Designing a minibinder for an actinomycete cold-shock protein

The target is a cold-shock protein from Actinomycetes, or possibly one domain of it.

Target sequence: MGERSSEPDRPRSRQATVAEFDPDTGAGAVLHDNGQREDFPGSAFGAGGLRLLRLGQRVRLDYDALGPCRVTLITLA

Starting binder sequence: HSGFSLEKFFRQNAEYAEENGMSGEELVNEIVEKYEQMGGPAKDYMDSYMKNDPDFQKFLEEAKSMSISEARAAFKKWLASKQ

The two are predicted to dock like this:
């Protein structure tokens, strides 16, 4: 699986704010700065190596051809 | 609604704070820090409370001197008063 997304409206990463998080599955949703809501699967959460997400956290979503594949914190002191 | 909920935001962060032995001041500081880093409609939604609602501003200031349990109860009371 070496193919990278070539779709112009699907960037490789985006910043967003955590709007929902289910600790049982790791799935959740973010609200993008342009107003778009986007769900992420538990696998994307798991790939980020975090123990949990808290609502209001600023995150980066990374994408592959299937959609969000990794969620990581944007930590600013 | 905007896809972002003040009730869920406060409740989940307060639950985390209680589980980790934080003070009301620490909880409020984290809420403010997360708010400051928000963008887009989440920020606009939170601005309506953080900047434009004197009663919510008063609640947050008072919560700094509360236990988490007290702050959670006070938040529920404040939220009920907005209905």
């Amino acid at each position: 699986m070496g193919e990278r997304s070539s779709e112009p409206d699907r960037p490789r990463s985006r910043q967003a704010t955590v709007a929902e998080f289910d600790p049982d599955t790791g799935a959740g949703a973010v609200l993008h700065d342009n107003g778009q809501r986007e769900d992420f699967p538990g696998s994307a959460f798991g790939a980020g190596g975090l123990r949990l997400l808290r609502l209001g956290q600023r995150v980066r979503l990374d994408y592959d051809a299937l959609g969000p594949c990794r969620v990581t914190l944007i930590t600013l002191a | 609604h905007s896809g972002f909920s003040l009730e869920k935001f406060f409740r989940q962060n307060a639950e985390y704070a209680e589980e980790n032995g934080m003070s009301g001041e620490e909880l409020v500081n984290e809420i403010v820090e997360k708010y400051e880093q928000m963008g887009g409609p989440a920020k606009d939604y939170m601005d309506s409370y953080m900047k434009n609602d004197p009663d919510f501003q008063k609640f947050l200031e008072e919560a700094k001197s509360m236990s988490i349990s007290e702050a959670r109860a006070a938040f529920k009371k404040w939220l009920a008063s907005k209905q």

All structures and binding outcomes described here are computed predictions, not measurements.

The first step makes two substitutions in the binder, F9Y and E30I. Phe9, in helix 1, rests against the target's Leu55 and Gly56, while Glu30, in helix 2, forms a salt bridge with the target's Arg54. The pair is predicted to impair binding severely, and the starting design remains the running best. The variant cannot be placed reliably on the target. A hydroxyl at a nonpolar contact and the loss of a charge pair are both plausible causes.

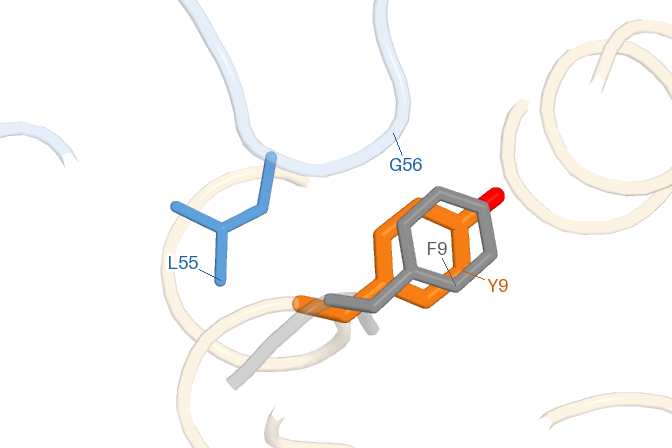
F9Y beside target Leu55 and Gly56, with the old side chain in gray, the new one in orange and the target's residues in blue. Throughout, dashed lines are the polar contacts of just the one model drawn; the text follows the consensus of the predictions, so the two can differ.

Step two, G3I with G40N, replaces two loop glycines that only graze the target, Gly3 at its Ala19 and Gly40 at its Asp33. Predicted affinity is far lower, and no dependable complex emerges. Such slight contacts do not explain the result, though either loop may need a backbone shape that glycine adopts most easily.

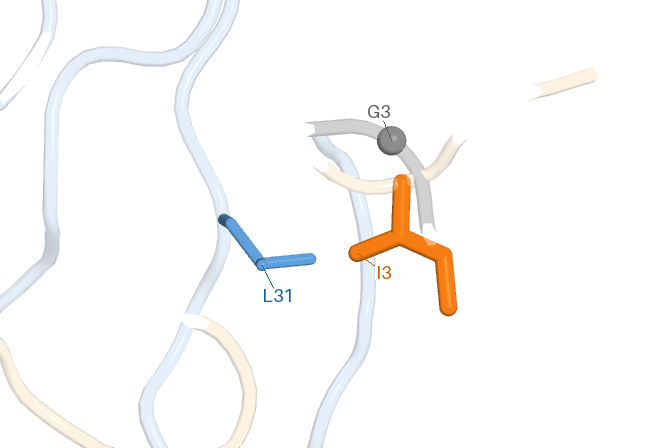
G3I, shown with target Leu31.

Step three combines F4P, Y16L and Q37D. The binder's loop residue Phe4 lies across target Thr17, Ala19 and Gly56, Tyr16 in helix 1 leans on target Arg54, and Gln37 in helix 2 meets target Leu76. Together the substitutions are expected to reduce affinity greatly. The binding geometry becomes uncertain. Removing two aromatic rings probably costs packing surface, but no single change can be blamed.

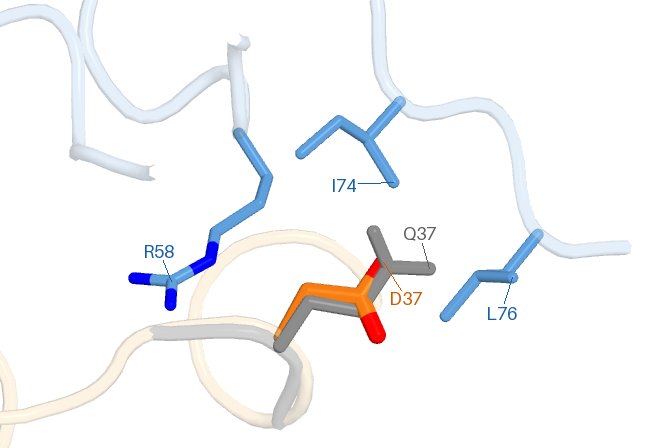
Q37D with target Arg58, Ile74 and Leu76, the variant overlaid on the earlier design's pose.

In step four, M9 takes the place of the binder's Phe9 through the lone substitution F9M, removing the ring that touches target Leu55 and Gly56. This is predicted to improve binding, and the variant becomes the running best. Met9 keeps both contacts, and the binder's Met38 now also reaches target Gly56. A flexible nonpolar chain may fit here more easily than a rigid ring, letting its neighbors settle against the target.

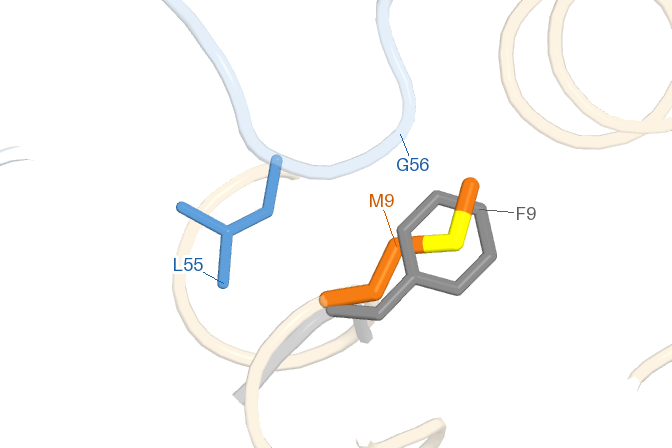
F9M next to target Leu55 and Gly56.

Step five tries Q12R in helix 1. In the running best, Gln12 hydrogen-bonds to the target backbone at Leu53 and Leu55 and lies against target Arg54. The substitution is predicted to weaken binding sharply, leaving no trustworthy bound arrangement. Arginine is probably too long to keep those hydrogen bonds, and it would bring a positive charge close to Arg54.

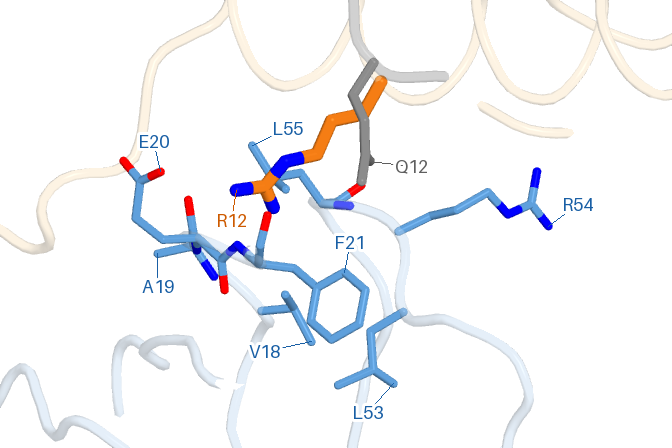
Q12R superimposed on the earlier design's pose, with target residues including Glu20, Leu53, Arg54 and Leu55.

Step six pairs M9F with Q37N. The binder's Met9 contacts target Leu55 and Gly56, whereas its Gln37 only brushes target Arg58, Thr75 and Leu76. The combination is predicted to be very harmful. Phe9 touches the same two residues and Asn37 sits against Leu76, but the binder's Lys34 loses target Gln57 and its Met38 loses target Thr17 and Gly56. This fits the idea from step four that the ring hinders neighboring contacts, although Q37N may contribute.

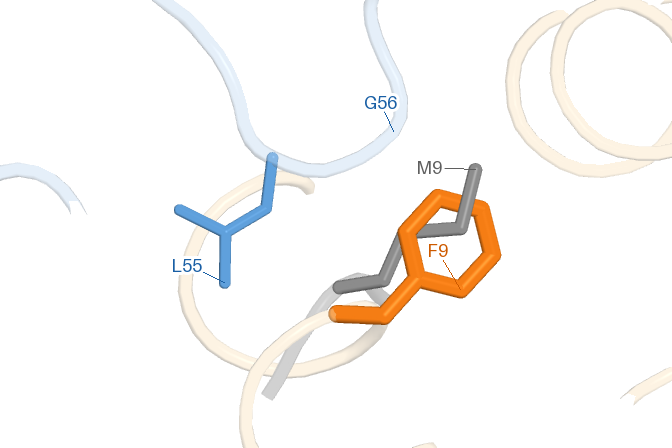
M9F alongside target Leu55 and Gly56.

Step seven brings Q12N, E30Q and M38Q. On the binder, Gln12 bonds to the backbone of target Leu53 and Leu55, Glu30 pairs with target Arg54, and the loop residue Met38 covers target Thr17 and Gly56. Predicted affinity is much lower, with no clear docking position. Although the changes look mild, they shorten a hydrogen-bonding side chain, remove a charge and make a packing residue polar, any of which could matter.

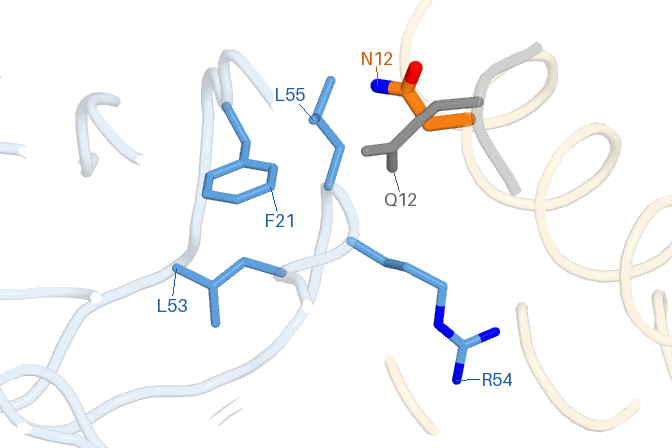
Q12N laid over the earlier design's pose, with target Phe21, Leu53, Arg54 and Leu55.

G3I, N13R and A42L make up step eight. The binder's Gly3 skims target Ala19, Leu31 and Arg37, Asn13 in helix 1 hydrogen-bonds to the backbone of target Leu55, and Ala42 in helix 3 touches target Thr17. The set is predicted to impair binding greatly, and its contacts cannot be assigned with confidence. All three residues grow, so crowding is a reasonable guess, as is loss of the backbone hydrogen bond.

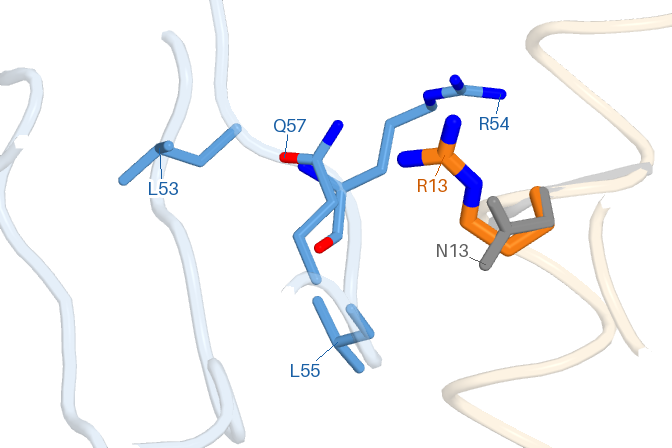
N13R placed on the earlier design's pose, with target Leu53, Arg54, Leu55 and Gln57.

Step nine introduces F4Y and K8Q. The binder's Phe4 covers target Thr17, Ala19 and Gly56, and Lys8 in helix 1 forms a salt bridge with target Glu20. These changes are expected to reduce affinity steeply, and no convincing complex is found. The added hydroxyl may lack room or a partner, and neutral glutamine cannot replace the charge pair.

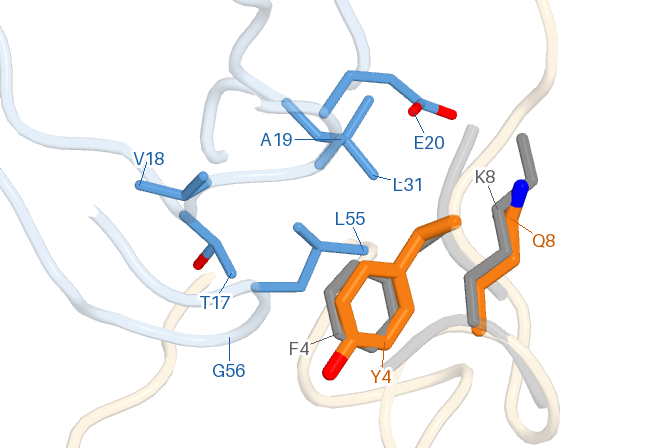
F4Y and K8Q overlaid on the earlier design's pose, with target residues including Thr17, Ala19, Glu20 and Gly56.

Step ten makes G3E, K34G and Q37Y. The binder's Gly3 and Gln37 have only glancing contacts, but Lys34 in helix 2 lies along target Arg54, Gly56 and Gln57, its positive charge close to that of Arg54. The trio is predicted to be strongly harmful, and the binder's placement is unresolved. Glycine would remove the charge repulsion, but it also gives up packing and may loosen the helix. The two larger residues could add to the cost.

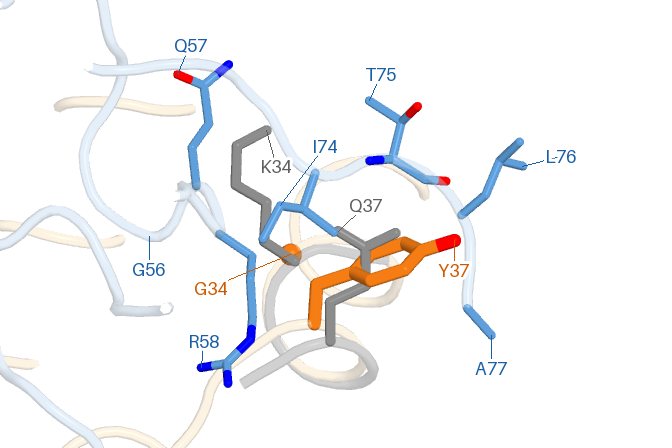
Q37Y and K34G set on the earlier design's pose, with target residues including Gly56, Gln57, Arg58 and Leu76.

Step eleven combines Q12S, E30D and K34L, all around target Arg54. The binder's Gln12 bonds to the backbone on either side of that arginine, Glu30 pairs with its charge, and Lys34 touches it along with target Gly56 and Gln57. The variant is predicted to strengthen binding, and all three substitutions join Met9 in the running best.

Ser12 contacts target Leu55 and hydrogen-bonds to its backbone, Asp30 keeps the salt bridge, and Leu34 rests on Gly56 and Gln57. The binder's Asn13 also gains packing and a hydrogen bond with Arg54. Removing a like charge while retaining packing is an attractive explanation, though the individual contributions cannot be separated.

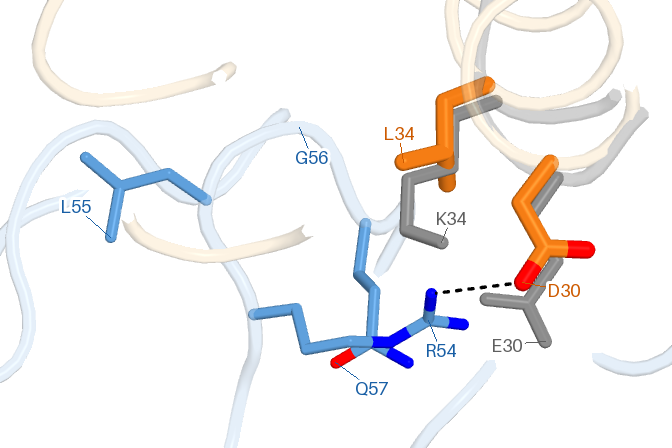
K34L and E30D with target Arg54, Leu55, Gly56 and Gln57.

Step twelve tries F4Y with M9R. The binder's Phe4 still lies on target Thr17, Ala19 and Gly56, and its Met9 on target Leu55. Predicted affinity is far lower than for the running best, and there is no reliable picture of the interface. Arginine probably suits the nonpolar contact poorly. F4Y has now appeared in two unfavorable variants, but in neither by itself.

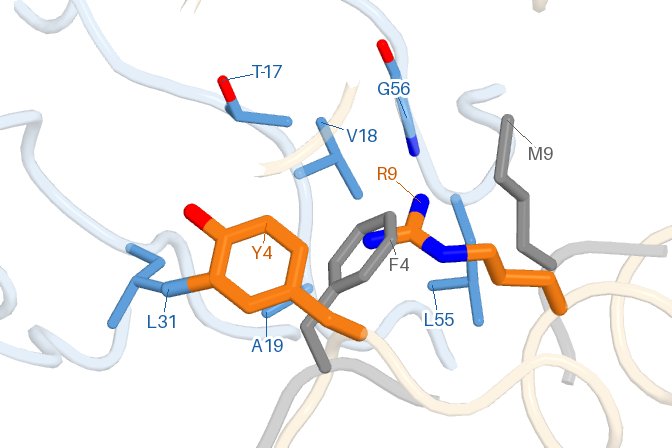
F4Y and M9R among target residues including Thr17, Ala19, Leu55 and Gly56.

Step thirteen, M9H, changes only the binder methionine that meets target Leu55. It is predicted to weaken binding considerably. His9 hydrogen-bonds to the Leu55 backbone and the binder's Asp30 gains packing against target Arg54, but its Ser12 loses the bond to Leu55 and its Asn13 no longer packs against Arg54. The polar ring appears to disturb its neighbors, so that a new hydrogen bond comes at the expense of existing contacts.

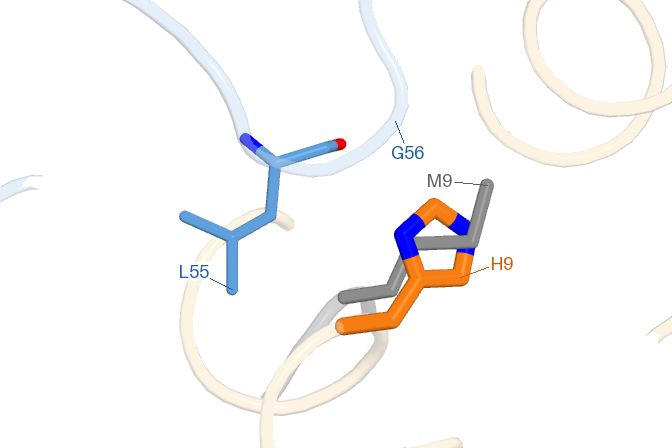
M9H near target Leu55 and Gly56.

Step fourteen makes K8T and N13D. The binder's Lys8 pairs with target Glu20, while its Asn13 lies against target Arg54 and hydrogen-bonds both to it and to the backbone of target Leu55. The two substitutions are predicted to impair binding heavily. Thr8 merely grazes Leu55, and Asp13 forms a salt bridge with Arg54 but loses the backbone bond, perhaps because aspartate lacks the amide's hydrogen-bond donor. The new charge pair apparently cannot repay the losses at the two positions.

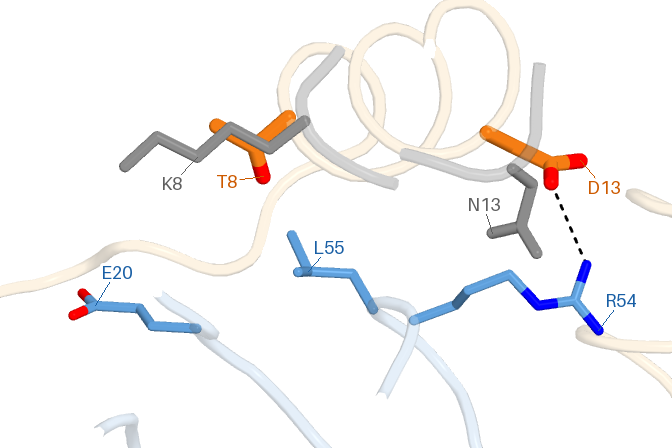
N13D and K8T with target Glu20, Arg54 and Leu55.

Step fifteen introduces K43R in the binder's helix 3 and W78F in its helix 5. Neither Lys43 nor Trp78 is in consistent contact with the target. The pair is expected to enhance affinity, and both substitutions enter the running best. Arg43 and Phe78 make no lasting target contact either, so the interface does not explain the gain. An effect on the binder's own fold is possible.

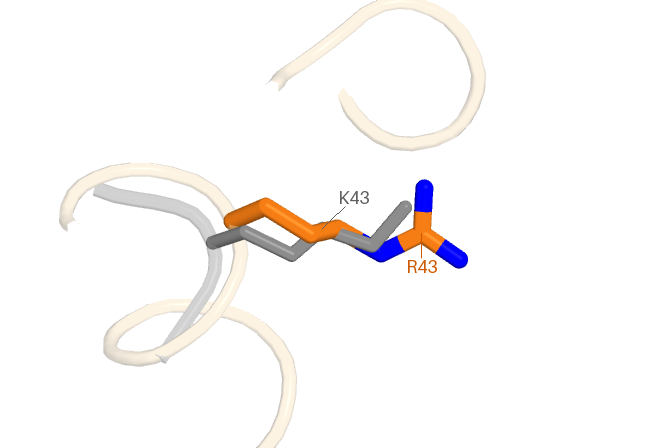
K43R, with no target residue near enough to be drawn.

Step sixteen joins N13I and L34Q. The binder's Asn13 hydrogen-bonds to target Arg54 and Leu55, and its Leu34 sits on target Gly56 and Gln57. This variant's predicted affinity is much lower, and it has no well-defined bound position. Isoleucine cannot make side-chain hydrogen bonds, and glutamine puts a polar group where leucine packed, so both may be mismatched to their surroundings.

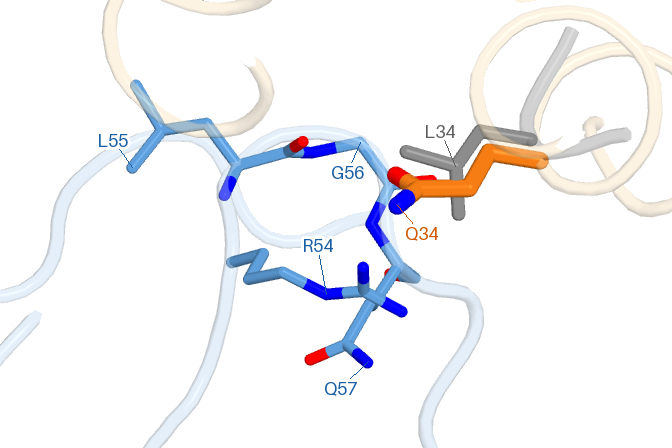
L34Q beside target Arg54, Leu55, Gly56 and Gln57.

Step seventeen, S2D, alters a binder loop serine that lightly touches target Arg37. It is predicted to be harmless but to bring no clear gain, and the running best keeps Ser2. Asp2 only brushes target Leu31, which suggests that this position is too peripheral for the added charge to matter.

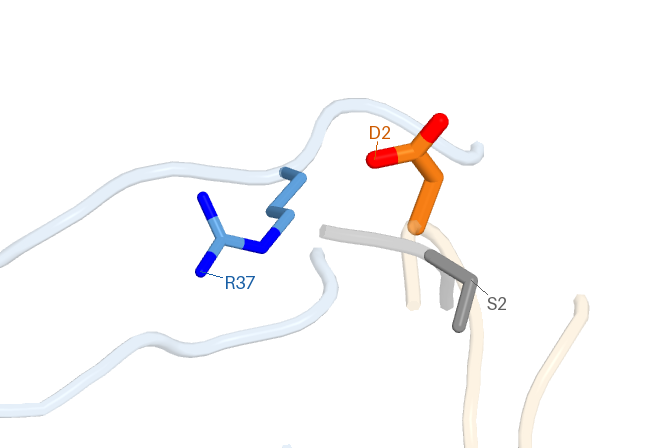
S2D, shown with target Arg37.

The best design overall is the one from step fifteen, carrying F9M, Q12S, E30D, K34L, K43R and W78F. Its predicted affinity is far higher than that of the starting design, and its interface is modelled with confidence.

Final binder sequence: HSGFSLEKMFRSNAEYAEENGMSGEELVNDIVELYEQMGGPARDYMDSYMKNDPDFQKFLEEAKSMSISEARAAFKKFLASKQ

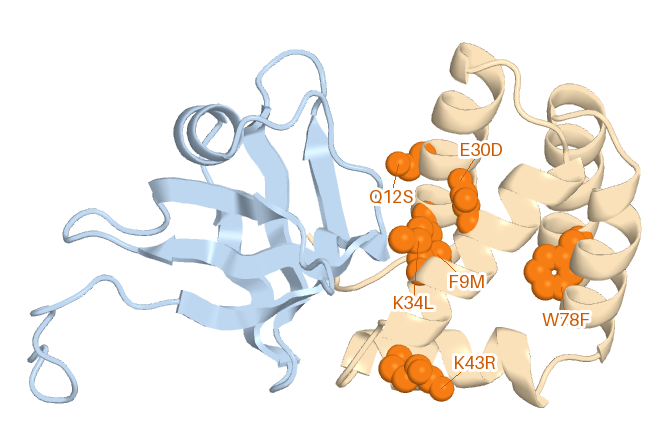
The whole final complex, with the target in pale blue, the binder in pale orange and the side chains that differ from the start as orange spheres.

The predictions favor a binder that grips the target from Arg54 to Gln57 with both polar and nonpolar side chains. Target Arg54 is met by an acid at binder position 30, a hydrogen bond from Asn13 and packing from Tyr16, which also reaches target Leu52. Small neutral polar residues, the binder's Ser12 and Asn13, bond to the backbone of target Leu55. Binder position 9 favors flexible, nonpolar methionine over phenylalanine or histidine, each tested as a single change. At position 34, the favored design uses leucine to cover target Gly56 and Gln57 without a charge.

Around this center, the favored design keeps Phe4, Met38 and Ala42 against target Thr17, with the first two also on target Gly56, and Lys8 paired with target Glu20. Its Gln37 rests on target Arg58, and its Pro41 on target Asp33 and Gly35.

The predictions most directly disfavor arginine at binder position 12 and histidine at position 9. Less certainly, because the changes came in groups, they argue against other polar residues at 9, replacing Phe4, Asn13 or the loop glycines at 3 and 40, removing either salt bridge, and placing glycine or glutamine at 34. They favor preserving the network around target Arg54 and Leu55 over adding a polar contact that disrupts it.